Side-chain replacements in a minibinder for a Roadblock/LAMTOR2 protein

The target was a Roadblock/LAMTOR2 domain-containing protein from Nitrososphaerota.

Target sequence: MLKQLTFKGGIKQLTCRRDLKSTLDINENIQLENKCRKLLKNDEIRFVGMINPMGNLIFGGFNKYVDLFKNNEKRRQFYMQMALEISMRKDFDDVLGKINHITTNRDNILMIAMPINNHVLLIYAKPTATAEHLIAQVNVLGFSNLRLE

Starting binder sequence: VLREVIRLLRKRGSPAAAAAFEKDDEAFELYERIRSGDDPPTAFRRLARRLIGKHGFSISEVTKILDILVDQ

This is the structural model for those sequences.
Amino acid sequence: MLKQLTFKGGIKQLTCRRDLKSTLDINENIQLENKCRKLLKNDEIRFVGMINPMGNLIFGGFNKYVDLFKNNEKRRQFYMQMALEISMRKDFDDVLGKINHITTNRDNILMIAMPINNHVLLIYAKPTATAEHLIAQVNVLGFSNLRLE
Amino acid sequence: VLREVIRLLRKRGSPAAAAAFEKDDEAFELYERIRSGDDPPTAFRRLARRLIGKHGFSISEVTKILDILVDQ
């Protein structure tokens, strides 16, 4: 059960939780990695990661920049919060329509969370990036075609 | 197993969370489903919602509680 954290041009393995196993087969892992690598070619994108329903990062990579979290515990808690926030907002899909993304503008970072089936694609970008442009790139790359369970 | 969960929460995290699990059998049952692999994503989500809705925890508090429990 391996989670991968990729820097530009490389893959850095992340510690997996003992009670979880990957929901991706080999072909889906290759597709996820290829799509993430294509996104990371955009210099505005600092991080791309896929978060499972329990808040575990199943794949991720950074473009030239170090992980923002110095504390693994805070990083895990942040991913759990993102998964829960998306899940809770889906409770209103029958009234408000399907949630497509959450965009958070911060002083030094633009963050986008996009539901992909029951997973969350998380992107950190330069604060000057245009969220709609990045979302369009994600859609063109076909992340929704991944078989995530 | 319940007493161990209560002790762990009191020592590493939140006495309030320990109290919640002590008096809420369904919250403990949802935790047991996560541990036993009985549809863990659904049980995880339901436990989080129950801690927020019934016990008044914030999302931040719930993520800390769940991180402690899942690290078992």

All structures and outcomes below are computer predictions, and none was confirmed by experiment.

Round 1 tested Ile34→Thr + Arg49→Tyr in the starting binder, the first reference. Ile34 grazed the target's Asp19 and Met54, while Arg49 hydrogen-bonded to target Ser87 and formed a salt bridge with Asp91. Predicted affinity fell sharply. No reliable binding pose emerged; losing the charge pair was a plausible cause, though the threonine may have contributed.

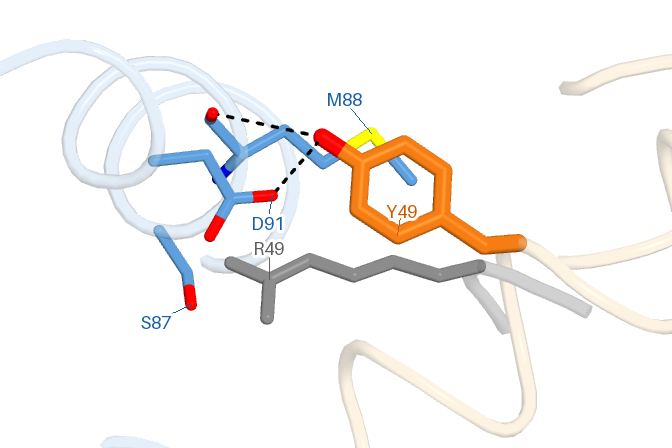
Arg49→Tyr beside target Ser87, Met88 and Asp91, with the old side chain gray, the new one orange and target residues blue. These views use one predicted model apiece and draw its polar contacts as dashes; the text follows the consensus of the predictions, so the two can differ.

Round 2 combined Pro40→Ala + Ala48→Leu, at positions resting on the target's Met54 and Leu84, respectively. The variant was far less likely to bind, by the model, which could not place it with confidence. Leucine may have been too large for a spot filled by a methyl group.

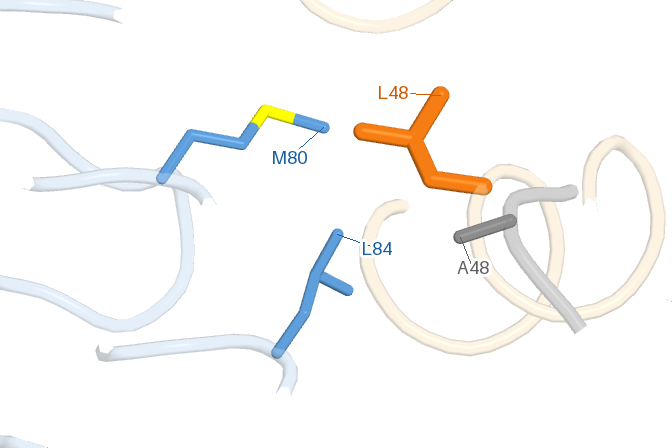
Ala48→Leu near target Met80 and Leu84.

Round 3 made Phe44→Val + Ile52→Phe. Phe44 lay against the target's Met54 and Leu84, and Ile52 against Met88. The modelled interaction got much weaker, with no dependable pose. Shrinking one hydrophobic side chain while enlarging another probably spoiled the fit.

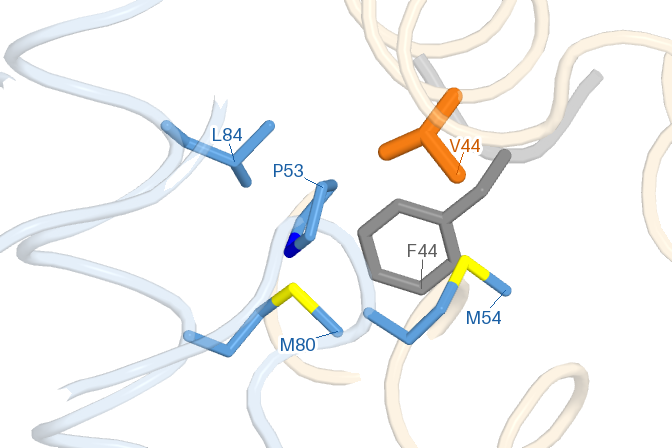
Phe44→Val with target Pro53, Met54, Met80 and Leu84.

Round 4 introduced Thr63→Tyr + Val70→His. Thr63 contacted the target's Met80 and Gln81, and Val70 its Arg17. The pair was expected to reduce affinity greatly. The complex was too uncertain to show which replacement was responsible.

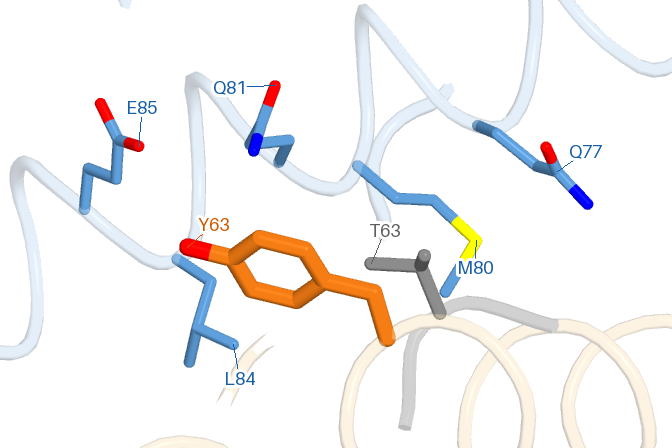
Thr63→Tyr among target Gln77, Met80, Gln81 and Leu84.

Round 5 tested Thr63→Tyr alone, again at the contact with target Met80 and Gln81. Predicted affinity dropped steeply, and the pose was again unresolved. Tyrosine was thus sufficient to cause such a loss, probably because its ring lacked room against the target helix.

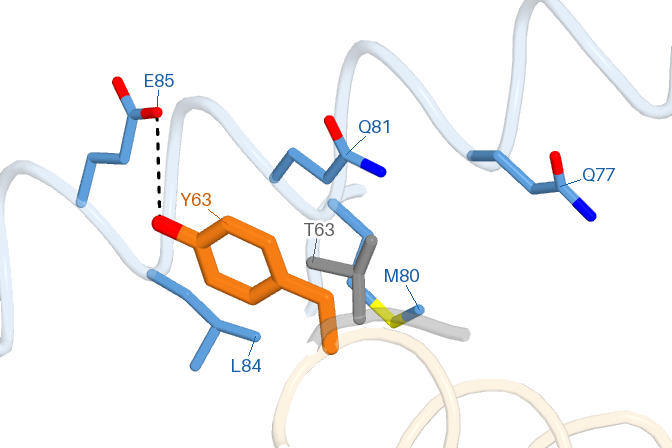
Thr63→Tyr on its own, near target Gln77, Met80 and Gln81.

Round 6 combined Pro41→Lys + Arg49→Lys + Ile59→Met. Pro41 touched the target's Pro53, Arg49 engaged Ser87 and Asp91, and Ile59 met Gln81 and Met88. Predicted affinity was essentially unchanged, and the reference stayed. Lys41 added a hydrogen bond to the backbone of target Glu149, Met59 also reached Leu84, and Lys49 kept the salt bridge but lost the Ser87 bonds. Gains and losses may have cancelled.

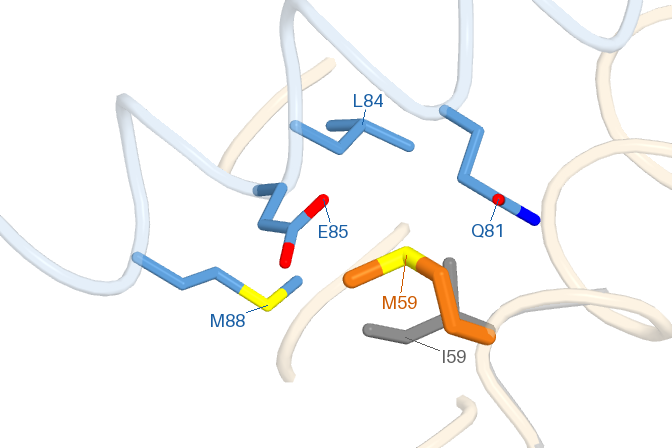
Ile59→Met with target Gln81, Leu84, Glu85 and Met88.

Round 7 made Val70→Leu, where valine leaned on the target's Arg17. The modelled interaction got stronger, and this became the reference. Leu70 only brushed target Arg17 and Met54, while binder Ile59 lost contact with Gln81 and binder Asp67 with Met80. The contacts did not explain the gain.

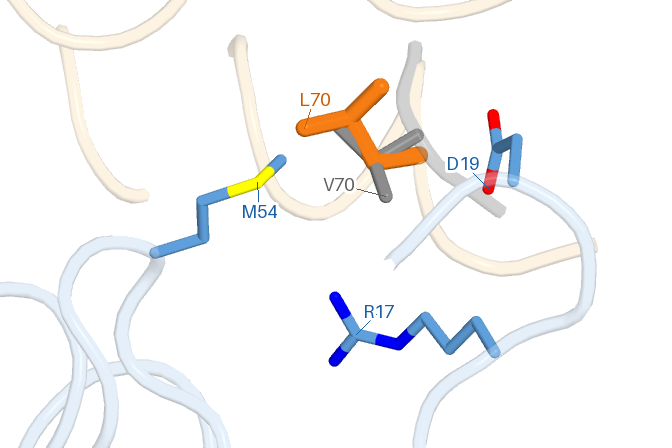
Val70→Leu near target Arg17, Asp19 and Met54.

Round 8 tested Phe44→Tyr + Thr63→Val + Asp67→Tyr. Phe44 touched the target's Met54, Met80 and Leu84, and Thr63 its Met80. Asp67 formed salt bridges with target Arg17 and Arg76 but sat near the like-charged Glu73. Predicted affinity rose, and all three were carried forward. Tyr67 lay across target Glu73, Arg76, Gln77 and Met80, Val63 met Gln77, Met80 and Gln81, and Tyr44 kept Met54 and Met80. Broader packing and relief of repulsion may have outweighed the lost salt bridges, although no replacement could be credited alone.

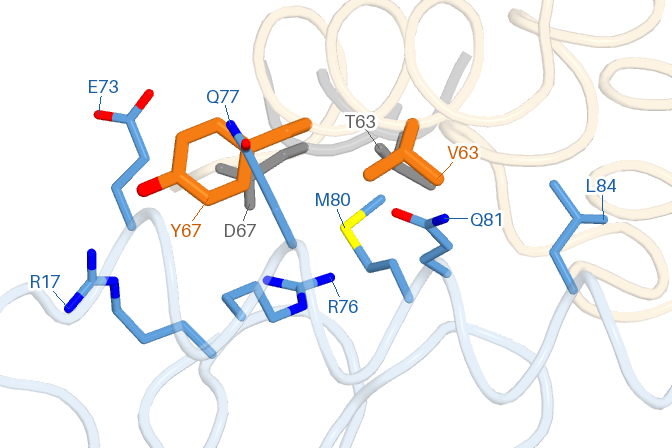
Asp67→Tyr and Thr63→Val with target Arg17, Glu73, Arg76, Gln77, Met80 and Gln81.

Round 9 paired Val63→Lys + Gln72→Lys. Val63 sat against the target's Gln77, Met80 and Gln81, whereas terminal Gln72 had no stable contact. By the model, binding became far less likely, and no trustworthy pose was found. As with tyrosine, a larger side chain probably fitted poorly at position 63.

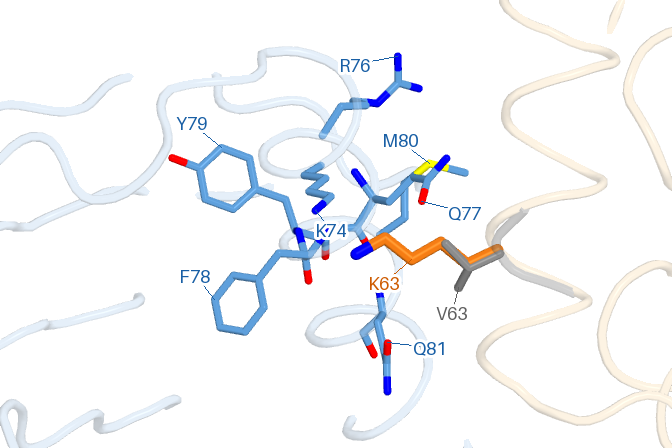
Val63→Lys, laid onto the reference pose, near target Gln77, Met80 and Gln81.

Round 10 made Arg35→Ile + Ile59→Leu. Arg35 had no lasting target contact, and Ile59 touched the target's Glu85 and Met88. The pair was expected to enhance affinity and joined the reference. Leu59 met target Gln81, Leu84 and Glu85, and binder Tyr44 regained Leu84. Leucine's different branching may have improved packing, though an indirect effect of Ile35, still out of contact, remained possible.

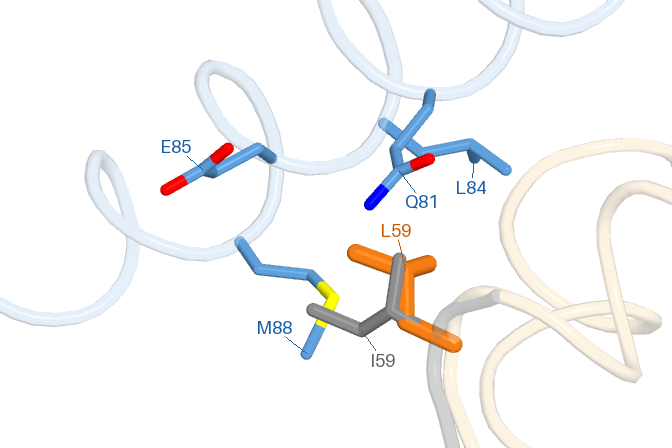
Ile59→Leu among target Gln81, Leu84, Glu85 and Met88.

Round 11 combined Ile34→Ala + Arg49→Phe + Leu66→Phe. Ile34 skimmed the target's Met54, Leu66 skimmed Met80 and Leu84, and Arg49 bonded to Ser87 and Asp91. The modelled interaction got far weaker. Phe49 rested on target Met88, Asp91 and Phe92, and Phe66 on Leu84, but binder Tyr44 and Val63 both lost Met80. Binder Arg45 took over the salt bridge, so disturbed packing may have mattered as much as charge.

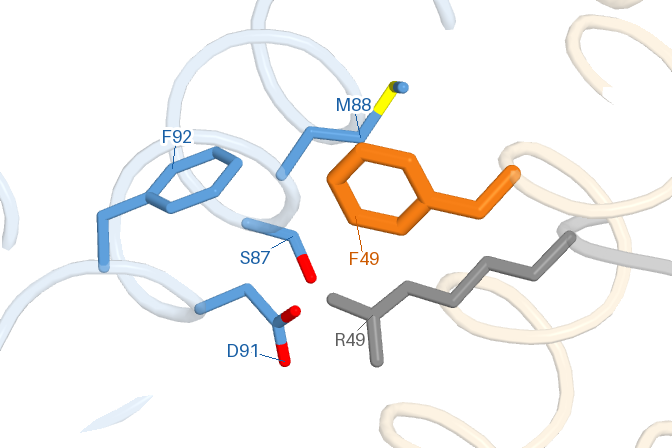
Arg49→Phe with target Ser87, Met88, Asp91 and Phe92.

Round 12 tested Ala48→Phe + Leu59→Arg + Asp71→Ser. Ala48 touched the target's Leu84, Leu59 touched Gln81, Leu84 and Glu85, and Asp71 paired with Arg76. Predicted affinity fell heavily. Phe48 reached target Leu84 and Met88, Arg59 traded its packing for a salt bridge with Glu85, and Ser71 hardly met Arg76. Binder Ile52 and Val63 lost their methionine contacts, suggesting that the added bulk pushed the surfaces apart.

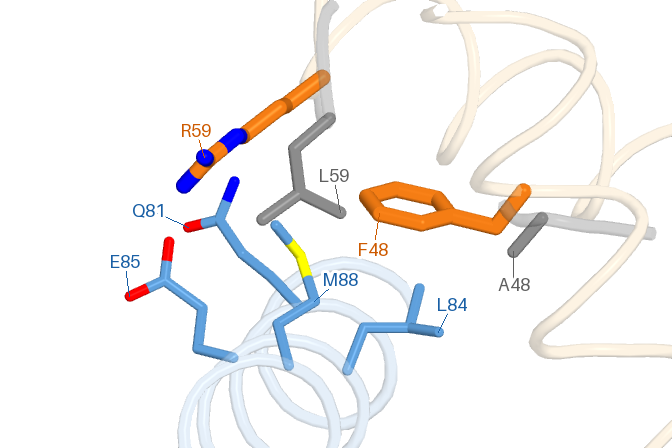
Leu59→Arg and Ala48→Phe near target Gln81, Leu84, Glu85 and Met88.

Round 13 made Tyr67→His, replacing the ring that covered the target's Glu73, Arg76, Gln77 and Met80. This was expected to reduce affinity greatly. Histidine kept all four neighbours and added a hydrogen bond to Glu73, so the contacts alone did not account for the loss. Its smaller, more polar ring may have covered the surface less well.

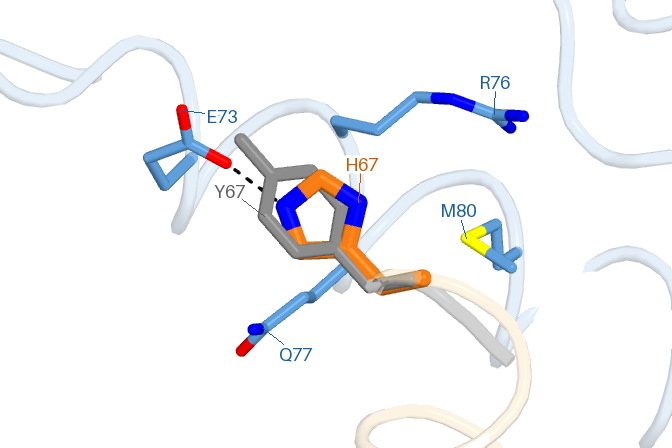
Tyr67→His against target Glu73, Arg76, Gln77 and Met80.

Round 14 paired Tyr44→Val + Tyr67→Thr. Tyr44 contacted the target's Met54, Met80 and Leu84 and hydrogen-bonded to the Met54 backbone, while Tyr67 covered its usual four residues. The modelled interaction got weaker. Val44 made only glancing contacts, and Thr67 retained just target Arg76 and Gln77. Both were probably too short to substitute for the rings.

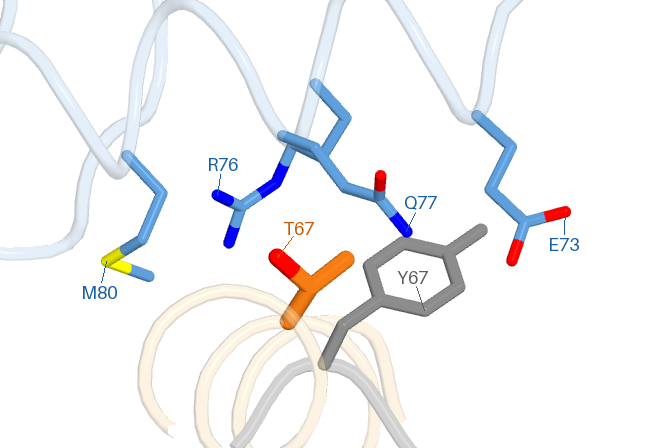
Tyr67→Thr with target Glu73, Arg76, Gln77 and Met80.

Round 15 combined Ala48→Gly + Arg49→Gly + Tyr67→Leu, altering contacts with the target's Leu84, its Ser87 and Asp91, and the patch around Arg76, respectively. The variant was much less likely to bind, by the model, and had no credible pose. Besides removing contacts, adjacent glycines may have destabilized the binder's helix.

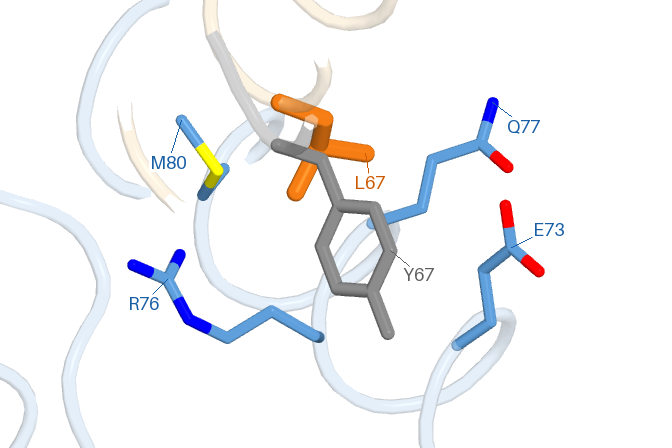
Tyr67→Leu beside target Glu73, Arg76, Gln77 and Met80.

Round 16 introduced Val1→Met + Gly53→Tyr, at two positions without persistent target contacts. Predicted affinity rose, making this the new reference. Met1 stayed out of contact, and Tyr53 lightly touched target Met88 and Asp91. The pose shifted, and binder Arg49 lost its bond to the Ser87 backbone. Such small contact changes left the gain unexplained.

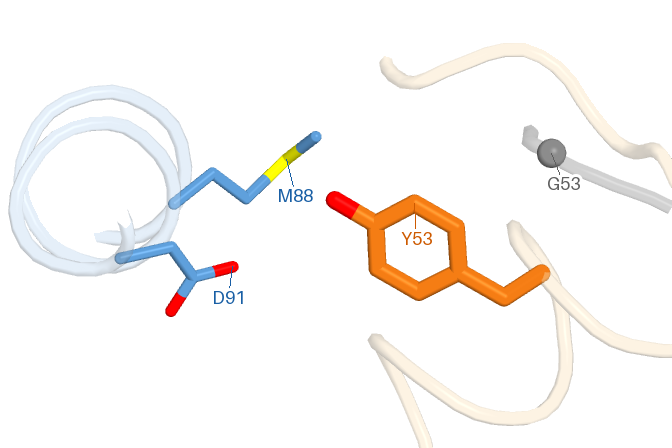
Gly53→Tyr near target Met88 and Asp91.

Round 17 tested Arg49→Gln at the salt bridge with the target's Asp91. The replacement was expected to reduce affinity. Glutamine still hydrogen-bonded to Asp91, but binder Pro40 lost target Met54. A neutral hydrogen bond apparently could not substitute for the charge pair, which lysine had preserved earlier.

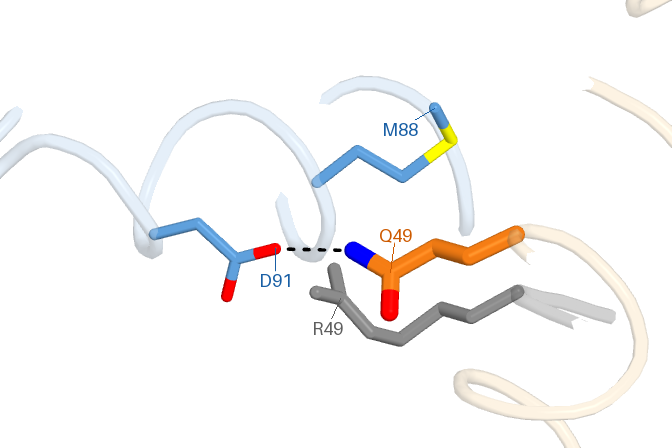
Arg49→Gln with target Met88 and Asp91.

Round 18 made Tyr44→Phe + Arg45→Leu + Val62→Ile. Tyr44 touched the target's Pro53, Met54, Met80 and Leu84 and bonded to the Met54 backbone; Arg45 grazed Ser87, and Val62 had no regular contact. Predicted affinity fell. In a shifted pose, Phe44 kept only target Met54 and Leu84, Leu45 rested on Ser87, and Ile62 brushed Leu84. Losing the hydroxyl's hydrogen bond was a plausible cause, but was not tested separately.

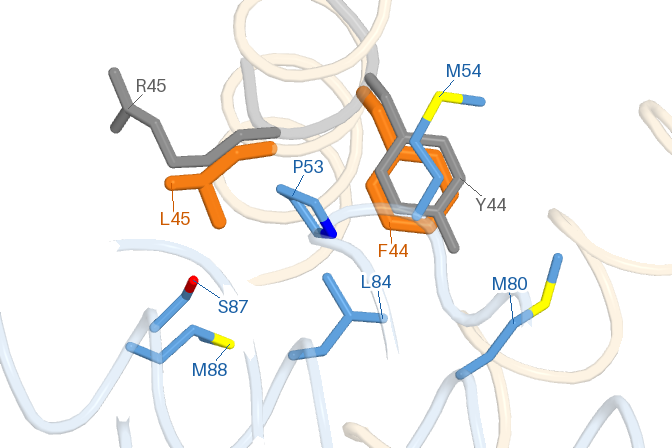
Tyr44→Phe and Arg45→Leu with target Pro53, Met54, Met80, Leu84 and Ser87.

Round 19 combined Leu59→Val + Val62→Ile + Tyr67→Arg. Leu59 met the target's Gln81, Leu84 and Glu85, Val62 made no steady contact, and Tyr67 spanned Glu73, Arg76, Gln77 and Met80. The modelled interaction got much weaker. Val59 exchanged target Glu85 for Met88, and Arg67 paired with Glu73 but approached the positive Arg76. The pose moved, and binder Tyr44 lost Met80 and Leu84. Repulsion and poorer packing may both have contributed.

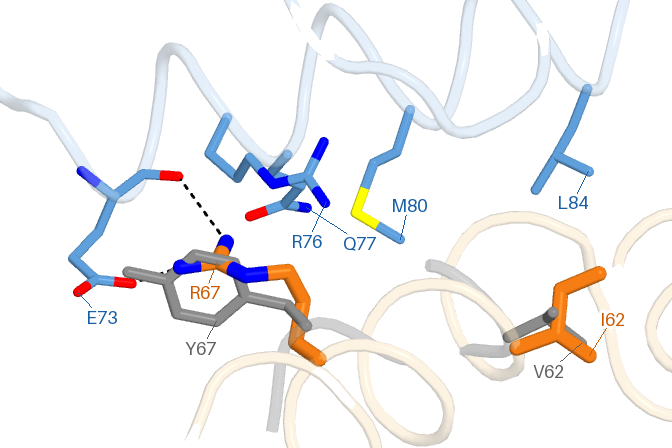
Tyr67→Arg and Val62→Ile near target Glu73, Arg76, Gln77, Met80 and Leu84.

The best design was the reference from round 16, with a confidently modelled interface and far higher predicted affinity than the start. It carried Val1→Met + Arg35→Ile + Phe44→Tyr + Gly53→Tyr + Ile59→Leu + Thr63→Val + Asp67→Tyr + Val70→Leu.

Final binder sequence: MLREVIRLLRKRGSPAAAAAFEKDDEAFELYERIISGDDPPTAYRRLARRLIYKHGFSLSEVVKILYILLDQ

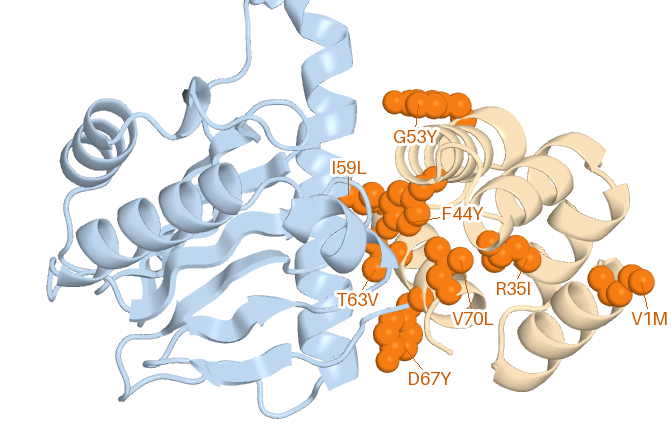
The final complex, with the target pale blue, the binder pale orange and side chains that differ from the start as orange spheres.

The predictions favored close packing over the target's Met54, Met80, Leu84 and Met88. In the binder, this meant tyrosine at 44, which also bonded to the Met54 backbone, small side chains at 48 and 63, and medium aliphatic ones such as Ile52 and Leu59, with Pro40 and Pro41 against the target's Pro53–Met54 loop. They also favored tyrosine at 67, spread over target Glu73, Arg76, Gln77 and Met80, and a positive charge at 49 facing Asp91. Leu70 and the Met1 and Tyr53 pair helped for unclear reasons.

The clearest choices to avoid, each tested alone, were tyrosine at 63, histidine at 67 and glutamine at 49. Combined replacements also argued against bulk at 48, valine at 44 and arginine at 59 or 67. For this target, the predictions favored preserving the fit of the side chains over adding polar bonds at its expense.